Biochemist: What are the target and the starting design?

Structural biologist: The target is a bacterial PIN domain-containing protein, possibly just one domain of it: MGQIVALLDACVLYSAPLRDLFVQLAVDGVYQAKWTNQIHDEWIDSILKVRSDINRESLEYVRDLMNRHVADSMVEDYQSLIQNLILPDPKDRHILAAAIQVNARIITFNLVDFPTKILDCSNSLFHQ

The starting binder is a nanobody: EVQLVESGGGLVQAGGSLRLSCVASGITYIRLFMAWYRQPPGNERDWVATIYLGSTDYADSVKGRFTVSRDNAKNTLYLQMNSLEPEDTATYYCWDYSDFIWGQGTLVTVSS

In silico complex, binder last:
Amino acid sequence: MGQIVALLDACVLYSAPLRDLFVQLAVDGVYQAKWTNQIHDEWIDSILKVRSDINRESLEYVRDLMNRHVADSMVEDYQSLIQNLILPDPKDRHILAAAIQVNARIITFNLVDFPTKILDCSNSLFHQ
Amino acid sequence: EVQLVESGGGLVQAGGSLRLSCVASGITYIRLFMAWYRQPPGNERDWVATIYLGSTDYADSVKGRFTVSRDNAKNTLYLQMNSLEPEDTATYYCWDYSDFIWGQGTLVTVSS
């Protein structure tokens, strides 16, 4: 049980090189990847805003393959935790709540929105 | 910038075989999720086959005749087409689900 459990933020999954890298590492057993449907919606929505040539069905197909091939990746039942979280941006509460639910580290580019003092109380560790 | 370039198309008799290649350039890492599509003359693009990680999936019309594979060292996606039929005549495109880009296409013509 020395495997790292990490929740991947939407900004990481938005990047094709990082998305493919982290999926491959998870499939190879280097770490346990975690994400939520809301995280998927966020990176998909972000791509659709800048790529009018892509339909949502193609992005949802990628989501479905990620979910199917990365075992135990979906985090559920974390929404009740959101109400008690204090973050600089309330829209990031779902990320922290999901990480707490499965005792995961958070991989994100946005460390400013997850102050270490708050995360130390939750025992979550942020990575970039 | 990532670019996909297909090759290997041509004219072939019914019952024959062809092997298509799709070379990805501008990439220094493996693309997990790629596919082949085809566009018959005067028609829409149709899905042919997908490869993701180690899994493959095929359209019913090509199962048992076509095989998708890849060589990660060469950043190349392949489509082996056997037992070709006139209905397989189309421009074949590779598709990258990582960056959602198309290749330029390669024409396959199957004569009876």
């Amino acid at each position: 049980m020395g495997q790292i459990v990490a929740l991947l933020d939407a900004c990481v999954l938005y990047s094709a090189p990082l998305r493919d890298l982290f999926v491959q590492l998870a499939v190879d057993g280097v770490y346990q990847a975690k994400w939520t449907n809301q995280i998927h919606d966020e990176w998909i929505d972000s791509i659709l805003k800048v790529r009018s040539d892509i339909n949502r069905e193609s992005l949802e197909y990628v989501r479905d393959l990620m979910n199917r091939h990365v075992a135990d990746s979906m985090v559920e039942d974390y929404q009740s935790l959101i109400q008690n979280l204090i973050l600089p941006d309330p829209k990031d509460r779902h990320i922290l709540a999901a990480a707490i639910q499965v005792n995961a580290r958070i991989i994100t580019f946005n460390l400013v929105d997850f102050p270490t003092k708050i995360l130390d109380c939750s025992n979550s560790l942020f990575h970039q | 910038e990532v670019q996909l370039v297909e090759s290997g198309g041509g004219l072939v008799q019914a019952g024959g075989s062809l092997r298509l290649s799709c070379v990805a350039s501008g990439i220094t890492y493996i693309r997990l999720f790629m596919a082949w599509y085809r566009q018959p003359p005067g028609n829409e693009r149709d899905w042919v086959a997908t490869i993701y990680l180690g899994s493959t999936d095929y359209a019913d019309s090509v199962k048992g005749r076509f095989t998708v594979s890849r060589d990660n060292a060469k950043n190349t996606l392949y489509l082996q087409m056997n037992s070709l039929e006139p209905e397989d005549t189309a421009t074949y495109y590779c598709w990258d689900y990582s960056d959602f880009i198309w290749g330029q296409g390669t024409l396959v013509t199957v004569s009876s």

Numbering runs sequentially along each chain, with no antibody scheme. The structures and effects on binding are plausible, but all are computed and none measured.

Biochemist: How does the nanobody sit?

Structural biologist: It covers a mostly helical surface. In CDR1, Y29 lies against target P17, L32 against D20, V23 and Q24, and F33 against Y61, V62 and L65. In CDR2, Y52 meets target L65 and H69, L53 meets Q24, V27 and H69, and S55 hydrogen-bonds to H69. In CDR3, Y97 rests on target S58, Y61 and V62, and F100 on I54, S58, L59 and V62. Binder S98 hydrogen-bonds to target R19 and D20, while D99 and F100 form backbone hydrogen bonds with target R51.

Biochemist: What happens with I30L and F100E?

Structural biologist: That design ranks worse than the start, and its pose is too uncertain to read. Binder I30 only grazes target D20, whereas F100 sits among hydrophobic side chains. A carboxylate there is the likelier problem, though the substitutions are not separated.

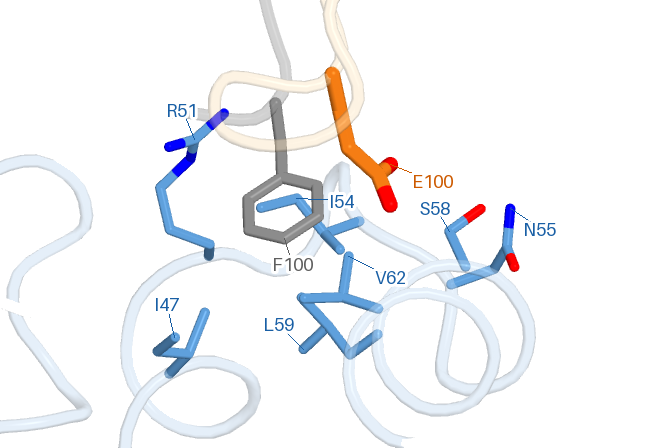
Binder F100E near target I54, L59 and V62, with the old side chain gray, the new one orange and target residues blue. In every panel, a dashed line is a polar contact in that particular model; the text follows the consensus of the predictions, so the two can differ.

Biochemist: And F33V with I101Q?

Structural biologist: The ranking is about the same, so the start remains the running best. Binder V33 keeps target L65 but no longer reaches Y61 or V62, and position 101 makes no consistent contact either way. The backbone bonds from binder S98 and D99 also go. The ring at 33 appears dispensable.

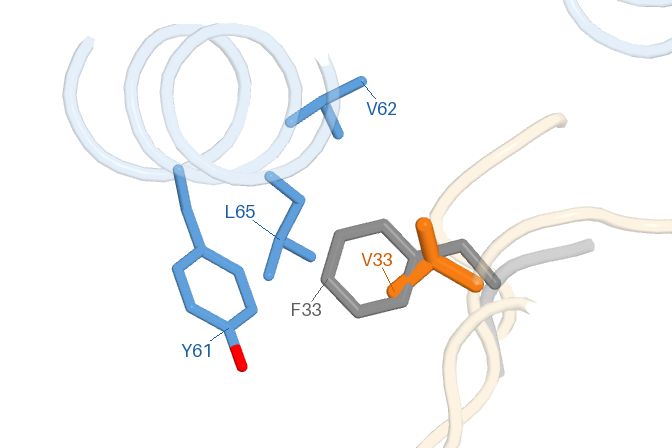
Binder F33V beside target Y61, V62 and L65.

Biochemist: What about F33R with F100Y?

Structural biologist: It ranks far worse, with no reliable placement. Arginine would bring charge to the patch around target V62 and L65, and tyrosine a hydroxyl near I54 and L59. Either could be costly on such nonpolar surfaces.

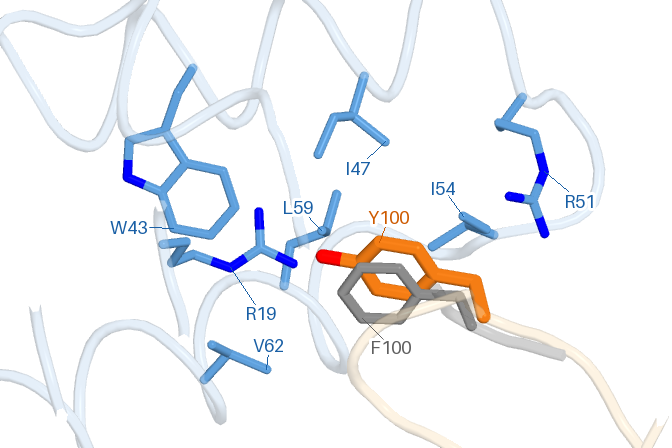
Binder F100Y, laid onto the earlier design's pose, near target W43, I47, I54 and L59.

Biochemist: How does S98E fare?

Structural biologist: It ranks level with the start. Serine's hydrogen bonds to target R19 and D20 give way to contact with A16, and the new carboxylate lies close to the like-charged D20. Binder L32 and L53 lose some packing too. The contacts don't explain why this costs so little.

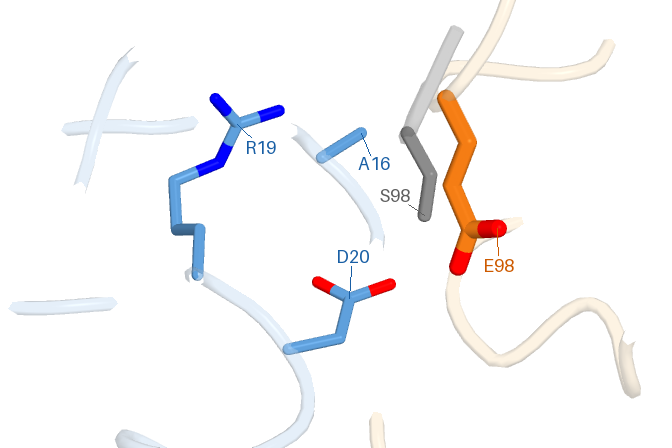
Binder S98E with target A16, R19 and D20.

Biochemist: Suppose F33V is paired with Y97E?

Structural biologist: Then the design ranks worse and cannot be placed with confidence. F33V was tolerated earlier, so suspicion falls on Y97E, which swaps a ring lying against target Y61 and V62 for a charge that prefers water.

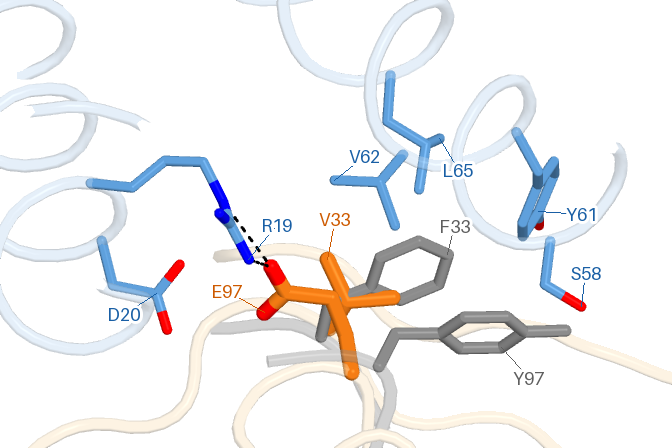
Binder Y97E and F33V near target S58, Y61, V62 and L65.

Biochemist: What does F100Y do alone?

Structural biologist: It ranks worse. The tyrosine keeps target I54, L59 and the R51 backbone bond, adds I47 and hydrogen-bonds to R19, but leaves S58 and V62. Elsewhere, binder D57 gains a salt bridge to target R68, while L32 and L53 lose contacts. I infer that accommodating the hydroxyl shifts the fit by more than the new bonds repay.

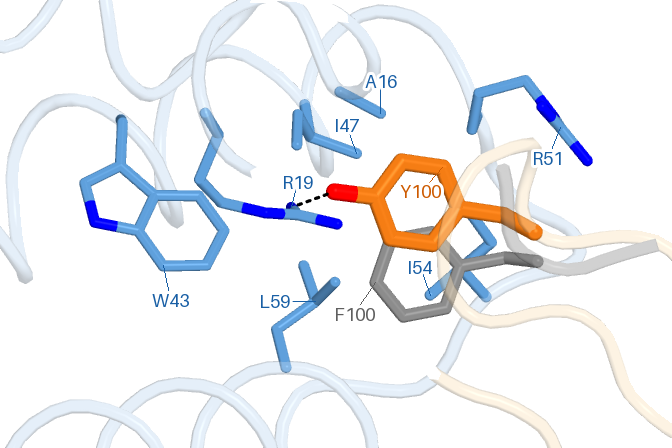
Binder F100Y among target R19, I47, R51, I54 and L59.

Biochemist: And Y52W together with F100E?

Structural biologist: This pair ranks far worse, and no dependable pose emerges. Tryptophan might crowd target L65 and H69, where binder Y52 sits, but its effect cannot be separated from again replacing the ring at 100 with an acid.

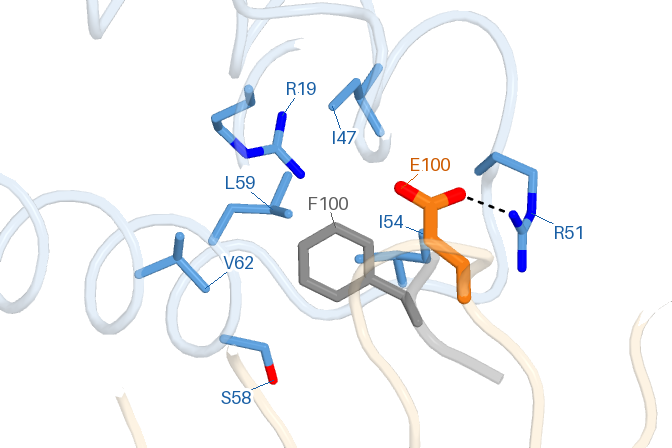
Binder F100E near target R51, I54, L59 and V62.

Biochemist: What about Y29L and Y97M?

Structural biologist: There is no real change in rank, so the start stays. Binder L29 still touches target P17, and M97 keeps Y61 and V62. Binder W95 takes over the contact with target S58, and the salt bridge from D57 to target R68 appears. Position 97 seems able to work without an aromatic ring.

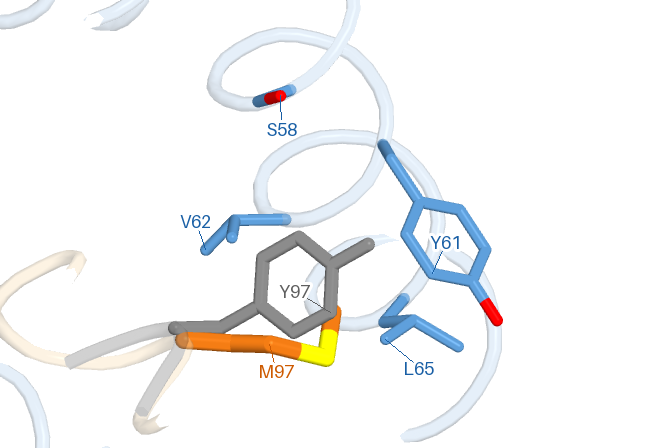
Binder Y97M beside target S58, Y61, V62 and L65.

Biochemist: And R31N with Y97A?

Structural biologist: Those rank worse. Binder position 31 only brushes target D20 before and after. Alanine at 97 scarcely reaches target R19 and V62, giving up the tyrosine's packing, and binder F100 loses target S58. Too little bulk at 97 is a reasonable reading, though R31N also removes a positive charge near an aspartate.

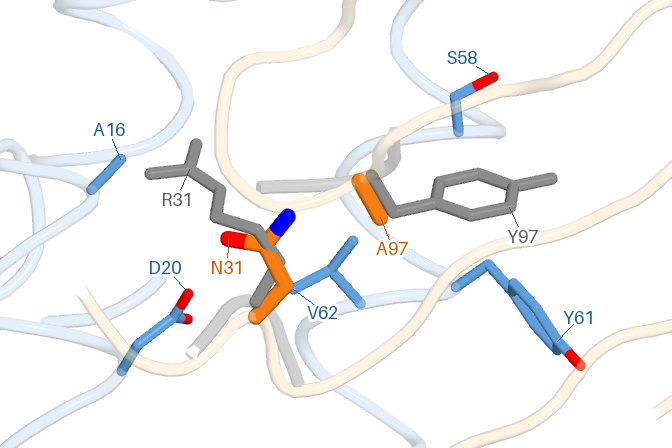
Binder Y97A and R31N near target D20, S58, Y61 and V62.

Biochemist: How do L53H and Y97L fare?

Structural biologist: The design ranks better and becomes the running best, so both carry forward. Binder H53 keeps leucine's contacts with target Q24 and V27 and adds a hydrogen bond to D28, although H53 and S55 no longer engage target H69. Binder L97 covers target Y61 and V62, W95 meets S58, Y29 reaches D20, and D57 pairs with R68. Histidine plausibly suits a partly polar site and leucine a nonpolar one, but the credit is shared.

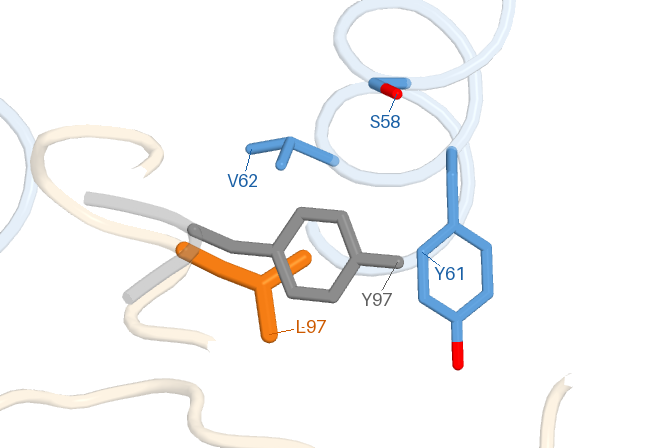
Binder Y97L with target S58, Y61 and V62.

Biochemist: From there, what about T50I and F100R?

Structural biologist: They rank far worse than the running best, and the pose becomes uncertain. Isoleucine cannot make binder T50's hydrogen bond to target Y61, and arginine would put charge against I54, L59 and V62, close to the target's own arginines. Both could contribute.

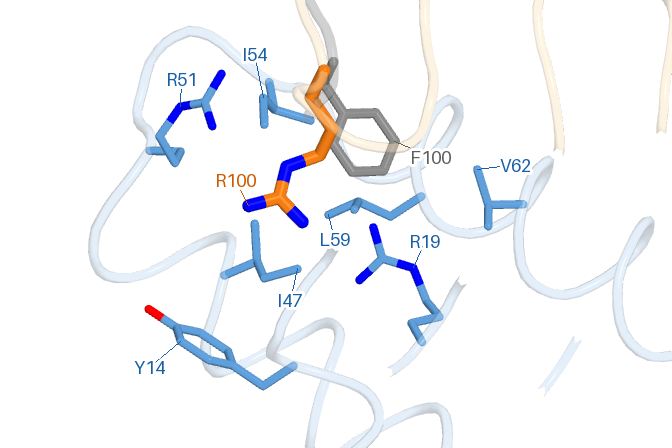
Binder F100R, laid onto the earlier design's pose, near target R19, R51, I54 and V62.

Biochemist: And F33L with F100D?

Structural biologist: That also ranks far worse. Binder L33 retains target V62 and L65, losing only M66, but D100 keeps just I54 and abandons L59 and V62. CDR2 gains some packing while CDR1 loses contacts with target D20 and V23. The short, charged aspartate probably leaves the hydrophobic site unfilled.

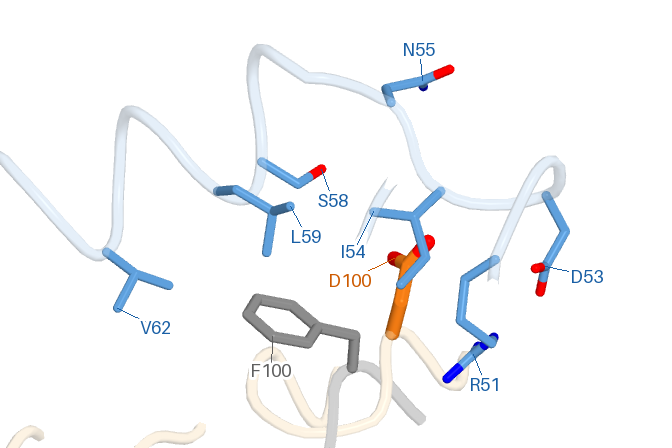
Binder F100D near target I54, L59 and V62.

Biochemist: What does Y29W do?

Structural biologist: It ranks better and is kept in the new running best. Tyrosine touches target P17 and D20; tryptophan keeps both, extends to A16 and hydrogen-bonds to D20. The indole offers a broader face and an NH donor, which likely suits a small nonpolar patch beside a carboxylate.

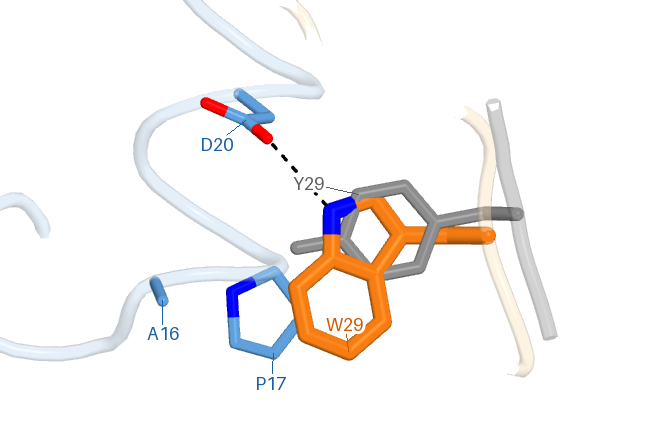
Binder Y29W against target A16, P17 and D20.

Biochemist: What if H53L restores the leucine?

Structural biologist: The design ranks worse, so histidine stays. In the running best, H53 hydrogen-bonds to target Q24 and D28 and lies against Q24 and V27. Leucine keeps only V27, and binder W29 loses its packing with target D20. This isolates a benefit of histidine, probably its ability to pack and hydrogen-bond at once.

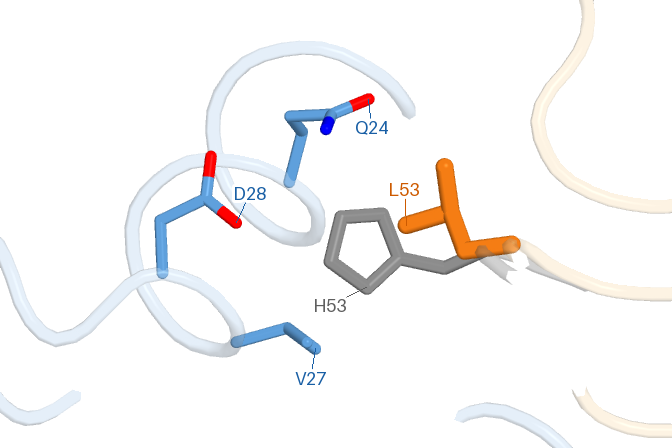
Binder H53L beside target Q24, V27 and D28.

Biochemist: What about L32S and Y52N?

Structural biologist: Together they rank far worse. Binder L32 covers target D20, V23 and Q24 and makes a backbone bond to D20, whereas serine hardly reaches that helix. Binder N52 keeps target H69 and gains a backbone bond there, but loses V27. New contacts from binder H53 apparently cannot make up for shrinking both side chains.

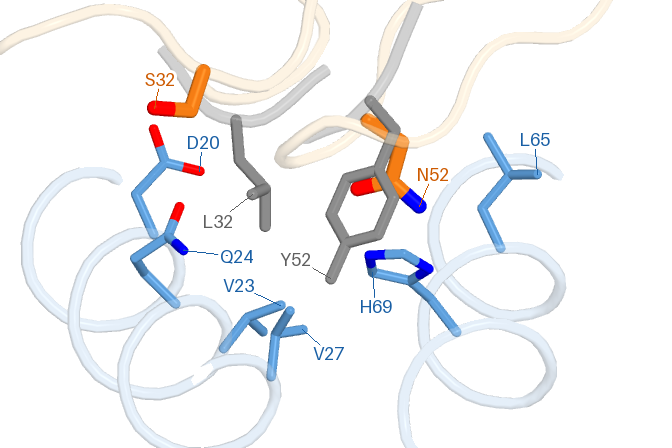
Binder Y52N and L32S near target D20, V23, Q24, V27 and H69.

Biochemist: And S98N?

Structural biologist: It ranks far worse. Asparagine keeps serine's bonds to target R19 and D20 and adds packing against D20. Binder W29 loses target A16 and L32 loses its backbone bond, while T50 and Y52 gain contacts. These shifts don't account for so large a drop, and size alone is a poor explanation because glutamate was tolerated in the starting design.

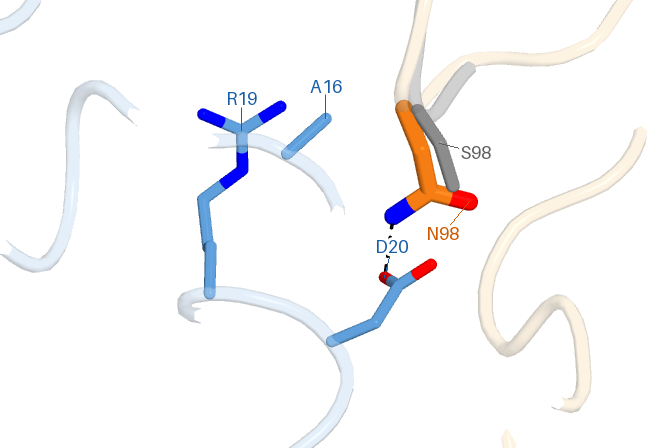
Binder S98N with target A16, R19 and D20.

Biochemist: How about F33N with D99F?

Structural biologist: This design ranks better, and both enter the running best. Binder N33 gives up target V62 and L65 and only skims D20. F99 keeps the backbone bond to target R51 and lays its ring on A16 and P17. Binder W29 moves from target A16 to L21, R31 engages Q24, and L32 leaves D20. Covering that nonpolar patch with F99 may drive the gain, but neither substitution is tested alone.

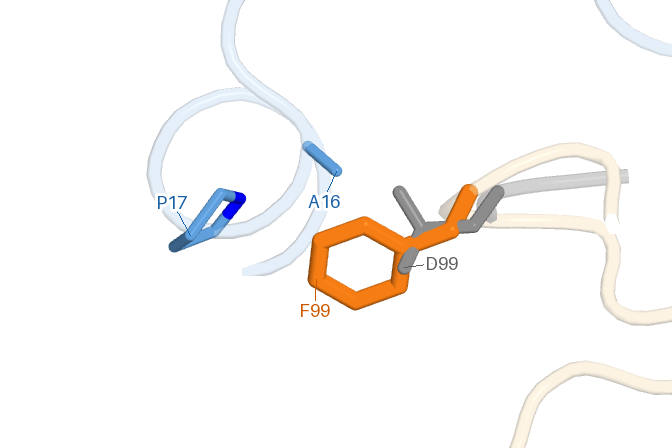
Binder D99F beside target A16 and P17.

Biochemist: And N33G with F99R?

Structural biologist: The pair ranks worse and is not kept. Glycine at 33 makes no lasting contact, while R99 holds the backbone bond to target R51 but loses A16 and P17. Binder W29 loses target L21 and R31 loses Q24, though L32 regains contacts. This fits a useful ring at 99, although glycine could also loosen CDR1.

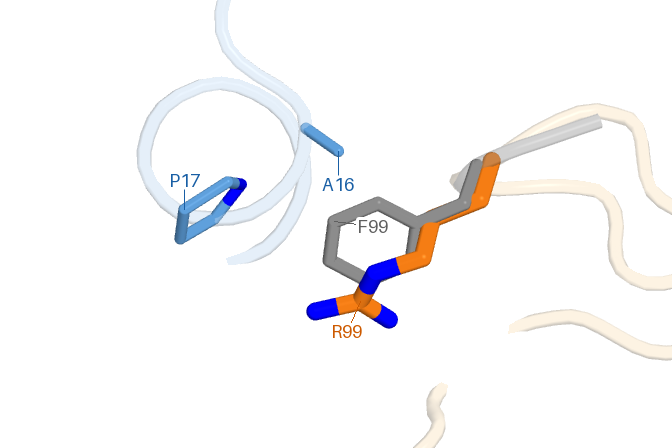
Binder F99R near target A16 and P17.

Biochemist: Which design comes out best overall?

Structural biologist: The one carrying Y29W, F33N, L53H, Y97L and D99F. It ranks far better than the start and has a confidently predicted interface: EVQLVESGGGLVQAGGSLRLSCVASGITWIRLNMAWYRQPPGNERDWVATIYHGSTDYADSVKGRFTVSRDNAKNTLYLQMNSLEPEDTATYYCWDLSFFIWGQGTLVTVSS

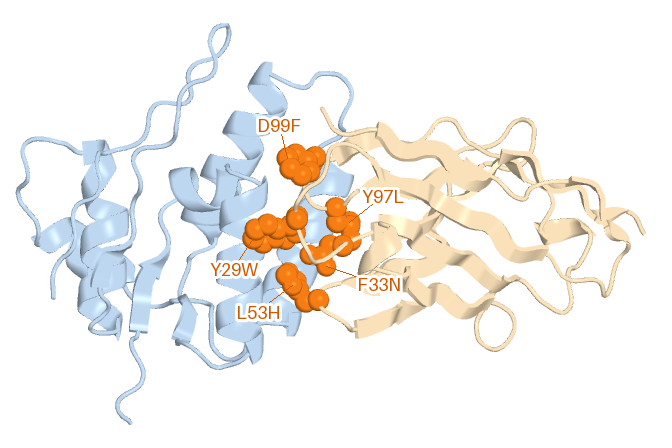
The whole final complex, with the target pale blue, the binder pale orange and side chains that differ from the start as orange spheres.

Biochemist: So what does this target want from a binder?

Structural biologist: The predictions favor phenylalanine at binder 100, against target I47, I54, L59 and V62, and a sizeable nonpolar residue such as leucine at 97, over Y61, V62 and L65. They favor tryptophan at 29 and histidine at 53, which combine packing with hydrogen bonds, to target D20 and Q24 respectively in the final model. A ring at 99 over target A16 and P17 also looks useful, though that evidence comes from paired substitutions. Binder S98 is best kept for its bonds to target R19 and D20, as are T50 and Y52 along the helix bearing target Y61 and L65. Position 33 needs no ring.

The predictions argue against charge or even an added hydroxyl at 100, an acid or a tiny side chain at 97, asparagine at 98, and shrinking 32 and 52 together. Overall, they favor nonpolar side chains on the target's hydrophobic patches, with hydrogen-bonding groups beside its polar residues.